Biochemist: Which surface of bacterial ribose 5-phosphate isomerase B does this 64-residue minibinder cover?

Target: MRIALGADHRGLSAAQAVVGHLRADGHEVSILGDASGSPCDYPDSAYMVASAVAEGVADRGILICGTGIGMCIAANKVRGVRAALAQDELSAQLSRTHNDANVLCLSADLLGHALVKRIVEVWFRTDFEGGRHARRLEKIRLIEEGRDPSQRNGSASFSDLESGRVDAKPPSAAPKASENRTTPRG

Starting binder: MRRRTRRERRIEAFAEAYLLIMRGSTSPEALARNARRLQRKFGVSLRTARRYMRIADRKKRRRR

Predicted structure:
Amino acid sequence: MRIALGADHRGLSAAQAVVGHLRADGHEVSILGDASGSPCDYPDSAYMVASAVAEGVADRGILICGTGIGMCIAANKVRGVRAALAQDELSAQLSRTHNDANVLCLSADLLGHALVKRIVEVWFRTDFEGGRHARRLEKIRLIEEGRDPSQRNGSASFSDLESGRVDAKPPSAAPKASENRTTPRG
Amino acid sequence: MRRRTRRERRIEAFAEAYLLIMRGSTSPEALARNARRLQRKFGVSLRTARRYMRIADRKKRRRR
Repeated sequence: MRIALGADHRGLSAAQAVVGHLRADGHEVSILGDASGSPCDYPDSAYMVASAVAEGVADRGILICGTGIGMCIAANKVRGVRAALAQDELSAQLSRTHNDANVLCLSADLLGHALVKRIVEVWFRTDFEGGRHARRLEKIRLIEEGRDPSQRNGSASFSDLESGRVDAKPPSAAPKASENRTTPRG
Repeated sequence: MRRRTRRERRIEAFAEAYLLIMRGSTSPEALARNARRLQRKFGVSLRTARRYMRIADRKKRRRR
């Protein structure tokens, strides 16, 4: 895969281990931002990686800093990016199977290099499961567009109901049709 | 002595376009000059370099 990787000073040692591991597995890894010797703030490094993934210039992104939280937040502001902070092999696996995460965020302060390597291995070999998870990702896409995720499939908006002419469920967890008789959309 | 691949150089050129835009000049002349800088520095085609400069410029405008 084509991989874009960013790190700050706290993540440099873990980044080097990850780069070596991924290149040994035949991946192409580009180090971007501050870790490349082009000084910038952690949101700039996160933005470069996330944008490369969102524009299809890279297939996946990796962000490594102290806690991983700030870079994860910044990356998730880029449309089309699903950044996941993984703390263990299970969270890495679920971020792939359930969330189709395309950017992996790691804590250099909280994770030893052996666990980081295990997380990366699991994350890169785990496929998205699709099905009900794909439907939920579509709701995330609606949120990115500034839309109410309950408005899928031409259902009336909640404000249309207040104006008085379309029957719809409230914006609660209650299902619109209350049944699963229809074929899921693809 | 590891040689960068063509794909690695393209990703690096993409990221550099962001840095060049972050430094502020977005006139058509600056975009063209910076596209030629990307071409020379990373060995990407001028078409690719221009595309990356346009993407970075568009993203700067939308962040308002």

Structural biologist: It covers the target's strand from E28 to S30, nearby loop residues L32 and V57, and a helix face running from D44 to E55. The binder's first helix makes most of the contacts, helped by its third. Every structure and every effect on binding here is computed, not measured.

Biochemist: What does A to G at position 15 do?

Structural biologist: It is predicted to strengthen binding, so this mutant becomes the template, the design that further substitutions build on. In the first helix, A15 rests against the target's L32 and M48, which glycine only grazes. Losing the methyl may let the helix settle differently, since binder E8 gains a salt bridge to target R23.

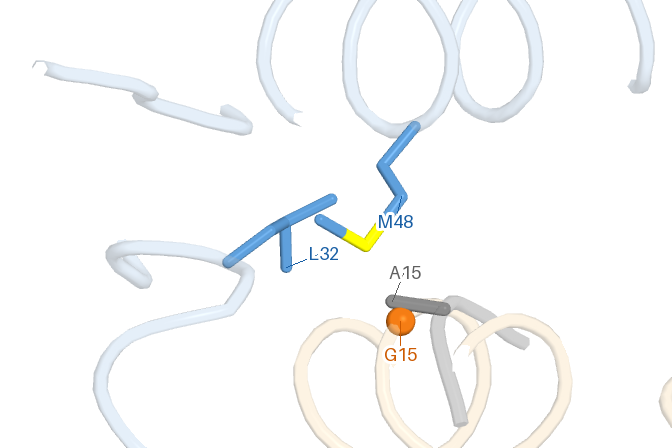
A to G at position 15, with the old side chain gray, the new residue orange, and target L32 and M48 blue. Here and below, any dashes link polar atoms that lie close in one sampled model; the discussion ignores those that don't recur across predictions.

Biochemist: And Y to F at position 18, with K to M at position 59?

Structural biologist: Predicted affinity holds level, and the template stays. Phenylalanine loses the hydrogen bond to target D44 but still lies against Y47 and M48. In the third helix, methionine trades a salt bridge with target E55 for a backbone hydrogen bond to Y47.

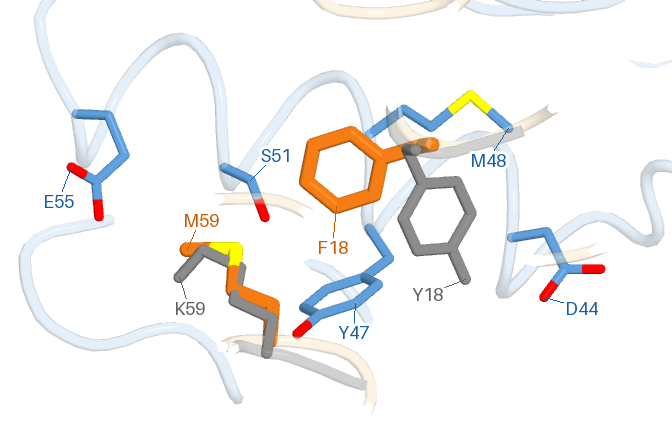
Y to F at position 18 and K to M at position 59, with target D44, Y47, M48, S51 and E55.

Biochemist: What about I to L at position 11?

Structural biologist: A predicted gain, and it is carried forward. Isoleucine touches the target's R2, A4, S30 and L32, while leucine keeps S30 and reaches V29, V57 and A58. Branching farther from the backbone may fit this largely hydrophobic patch better.

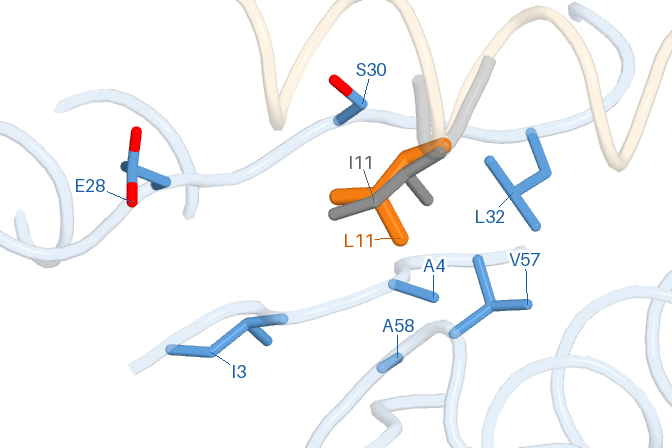
I to L at position 11, with target A4, S30, L32, V57 and A58.

Biochemist: Y to K at position 18, plus R to W at position 51?

Structural biologist: That mutant ranks far worse and is dropped. In the template, Y18 meets target D44, Y47 and M48, and R51 hydrogen-bonds to the backbone of target E55. The mutant cannot be placed reliably, so its contacts are unknown, and neither substitution can be blamed alone.

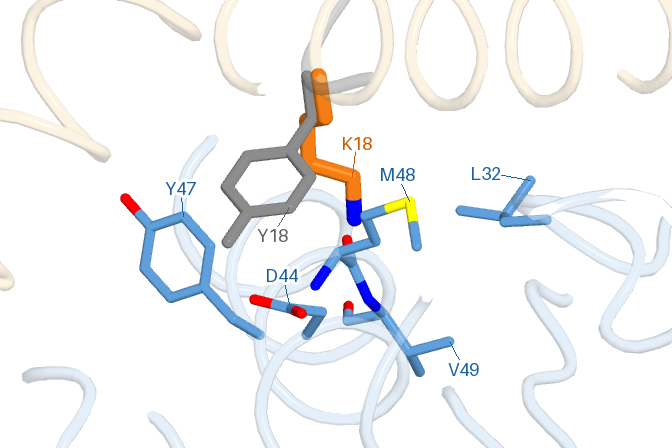
Y to K at position 18, laid onto the earlier design's pose, with target D44, Y47 and M48.

Biochemist: How does R to Y at position 2 fare?

Structural biologist: The modelled interaction is about as strong, so arginine stays. This binder loop residue lies against target R23 either way, and removing the clash of positive charges brings no evident benefit.

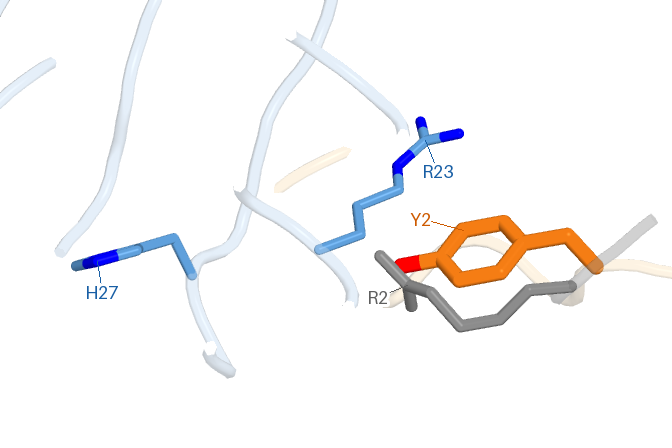
R to Y at position 2, with target R23 and H27.

Biochemist: And E to T at position 12?

Structural biologist: Predicted affinity falls sharply, so the template keeps glutamate. E12 only brushes target S30 and L32, and the mutant has no dependable pose, so contacts don't explain the loss. Threonine branches next to the backbone and may destabilize the first helix.

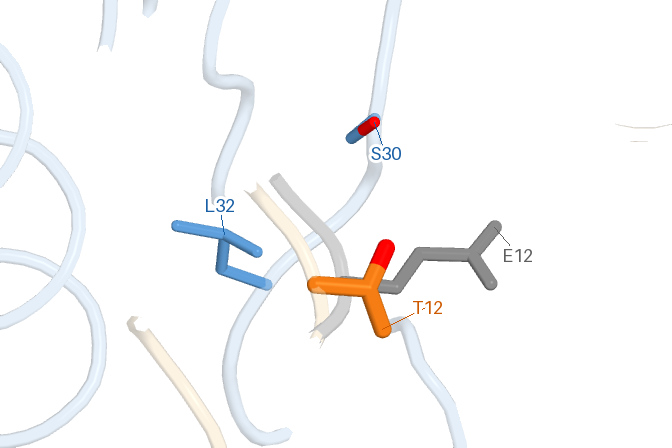
E to T at position 12, with target S30 and L32.

Biochemist: What of Y to M at position 18, with K to R at position 59?

Structural biologist: The modelled interaction gets stronger, and both enter the template. Methionine gives up target D44 but lies along Y47, M48 and S51. Where lysine touches only target Y47 in the outgoing template, arginine hydrogen-bonds to S51 and forms a salt bridge with E55. Binder M22 also gains contact with target M48. Either substitution, or both, could be responsible.

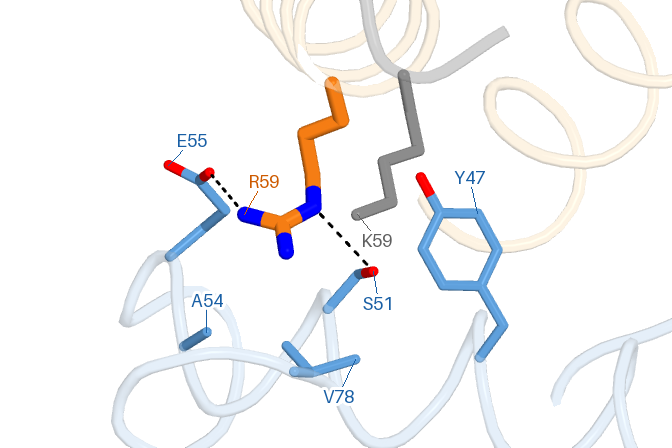
K to R at position 59, with target Y47, S51 and E55.

Biochemist: Then R to L at position 59?

Structural biologist: It ranks about the same, and arginine remains. Leucine loses the hydrogen bond to target S51 and the salt bridge to E55, scarcely reaching either residue. That suggests those bonds are dispensable.

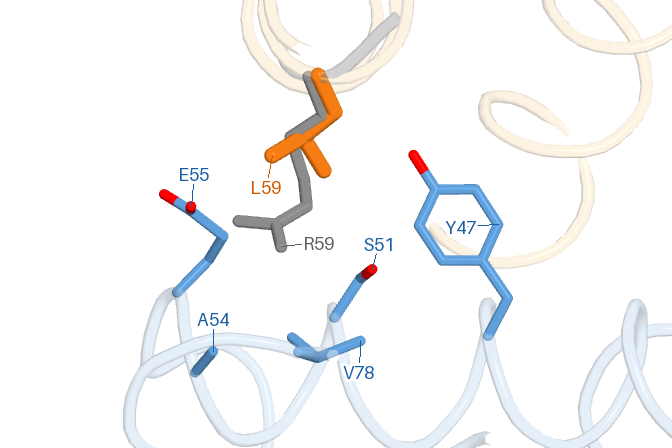
R to L at position 59, with target Y47, S51 and E55.

Biochemist: What happens with E to Q at position 8?

Structural biologist: A large predicted loss, so it is discarded. E8 forms a salt bridge with target R23 and hydrogen-bonds to the backbone of V29, while its own backbone bonds to S30. Glutamine retains only contact with target E28, and the salt bridge from binder R7 to E28 goes too. Since the two side chains are similar in size, the negative charge probably anchors this end of the helix.

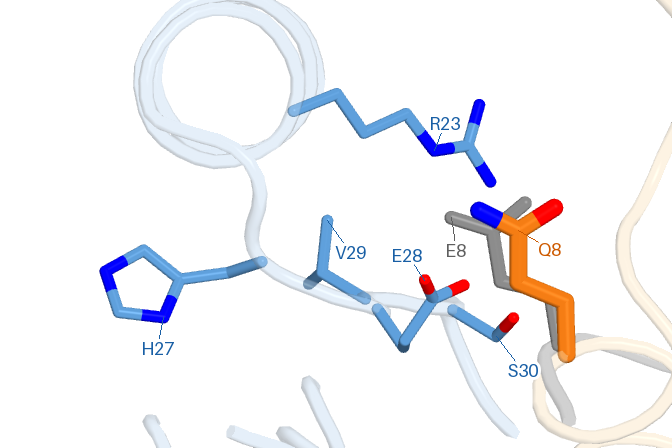
E to Q at position 8, with target R23, E28, V29 and S30.

Biochemist: R to A at position 7, together with S to A at position 25?

Structural biologist: Predicted affinity rises, making this the template. A7 still touches the target's R2 and E28, without the salt bridge to E28. Binder position 25, in a loop, has no lasting target contact before or after. Removing a positive charge beside target R2 might help, but the two effects aren't separated.

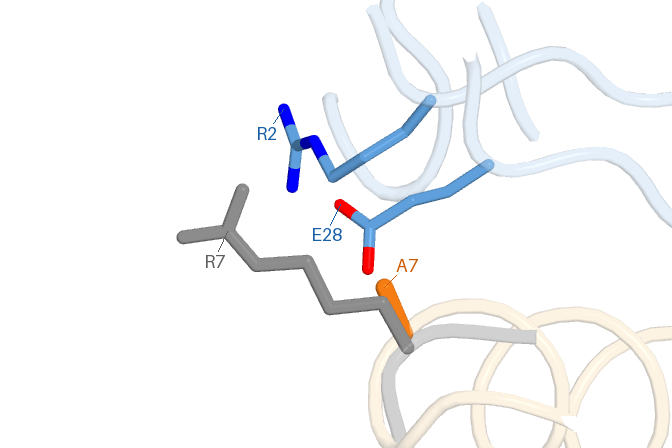
R to A at position 7, with target R2 and E28.

Biochemist: And E to F at position 8, with L to H at position 19?

Structural biologist: The pair is predicted to weaken binding greatly and isn't kept. Phenylalanine lies on the target strand without glutamate's salt bridge or hydrogen bonds. Histidine keeps leucine's contact with target M48 but loses G33. The glutamine mutant makes position 8 a likely cause, though histidine may contribute.

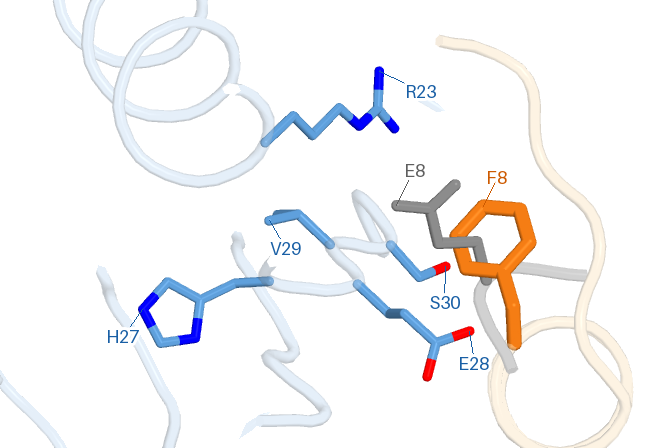
E to F at position 8, with target R23, E28, V29 and S30.

Biochemist: What does R to Y at position 2 do on this template?

Structural biologist: Again there is no clear predicted change, and it is left out. Tyrosine now hydrogen-bonds to target R23 in place of the like-charge pairing, but a contact from a possibly mobile loop may be worth little.

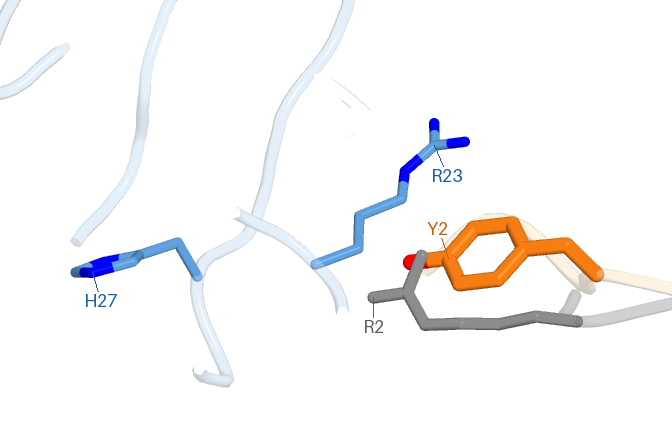
R to Y at position 2, beside target R23 and H27.

Biochemist: M to L at position 18?

Structural biologist: The mutant ranks alongside the template, which keeps methionine. Leucine loses target S51 but still covers Y47 and M48, so either nonpolar side chain seems adequate.

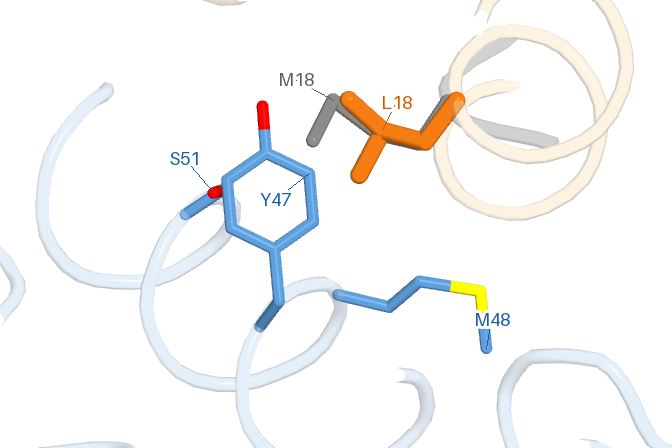
M to L at position 18, with target Y47, M48 and S51.

Biochemist: How about R to Q at position 64?

Structural biologist: Predicted binding hardly moves, and the template stands. At the binder's tail, neither residue engages the target consistently.

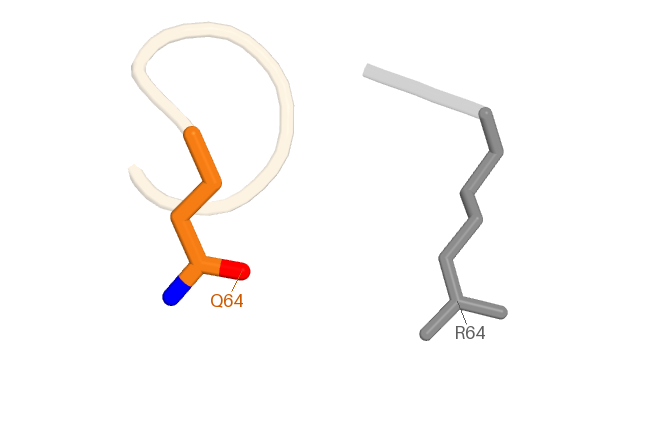
R to Q at position 64, with the old binder laid onto the new pose and no target residue near enough to draw.

Biochemist: And R to N at position 58?

Structural biologist: Neither a predicted gain nor a loss, so arginine is retained. Asparagine gives up the salt bridge to target E55 and finds no stable partner. Binder R59 also pairs with E55 in the template, perhaps making R58 redundant.

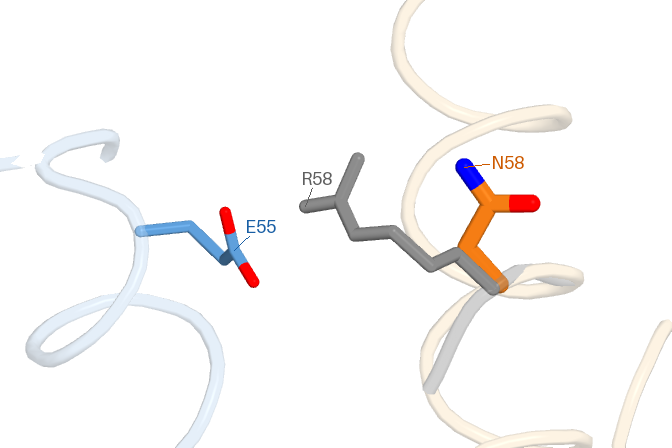
R to N at position 58, with target E55.

Biochemist: What about E to L at position 12?

Structural biologist: Modelled affinity is essentially unchanged, and glutamate stays. Leucine rests on target S30, which glutamate only skims. The charge thus appears unnecessary here, and since leucine suits helices, this fits the idea that threonine's shape is the trouble.

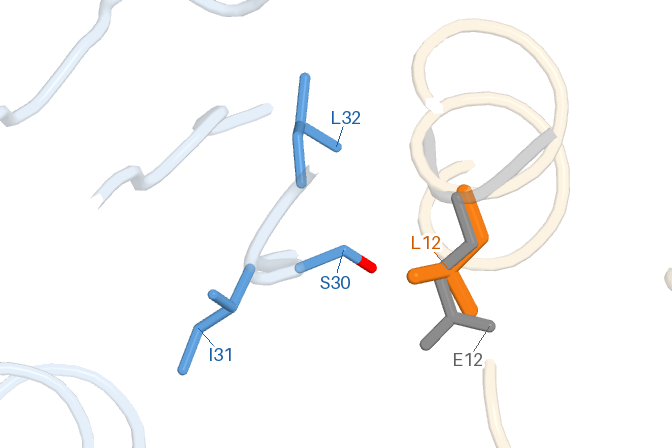
E to L at position 12, with target S30, I31 and L32.

Biochemist: Which design comes out best overall?

Structural biologist: The current template, which ranks far better than the start and has a confidently predicted interface. Its new residues are A7, L11, G15, M18, A25 and R59.

Final binder: MRRRTRAERRLEAFGEAMLLIMRGATSPEALARNARRLQRKFGVSLRTARRYMRIADRRKRRRR

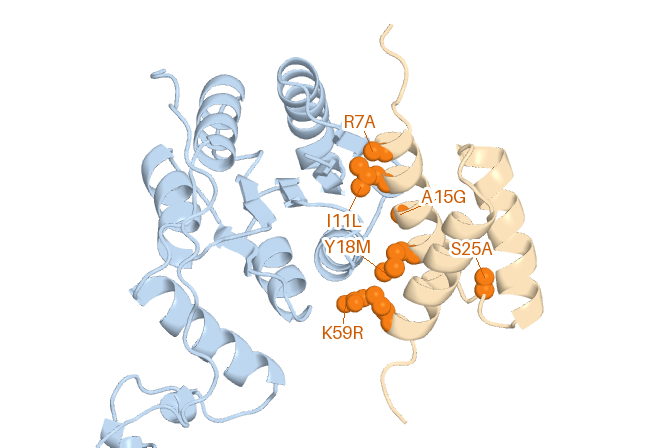
The whole final complex, with the target pale blue, the binder pale orange, and side chains that differ from the start as orange spheres.

Biochemist: So what does this target want from a binder?

Structural biologist: The predictions favor a first helix with glutamate at position 8, facing target R23 and the backbone of V29. They prefer leucine to isoleucine at 11, against target V29, V57 and A58, and glycine to alanine at 15. Methionine or leucine serves at 18, over target Y47 and M48. Binder F14, L19 and M22 extend the nonpolar face, though none is varied alone.

Alanines at 7 and 25 are favored as a pair, as are M18 and R59. Binder positions 2 and 64 tolerate the substitutions tried, and either salt bridge to target E55 can go individually. The predictions argue against losing glutamate at 8, putting threonine at 12, or combining lysine at 18 with tryptophan at 51.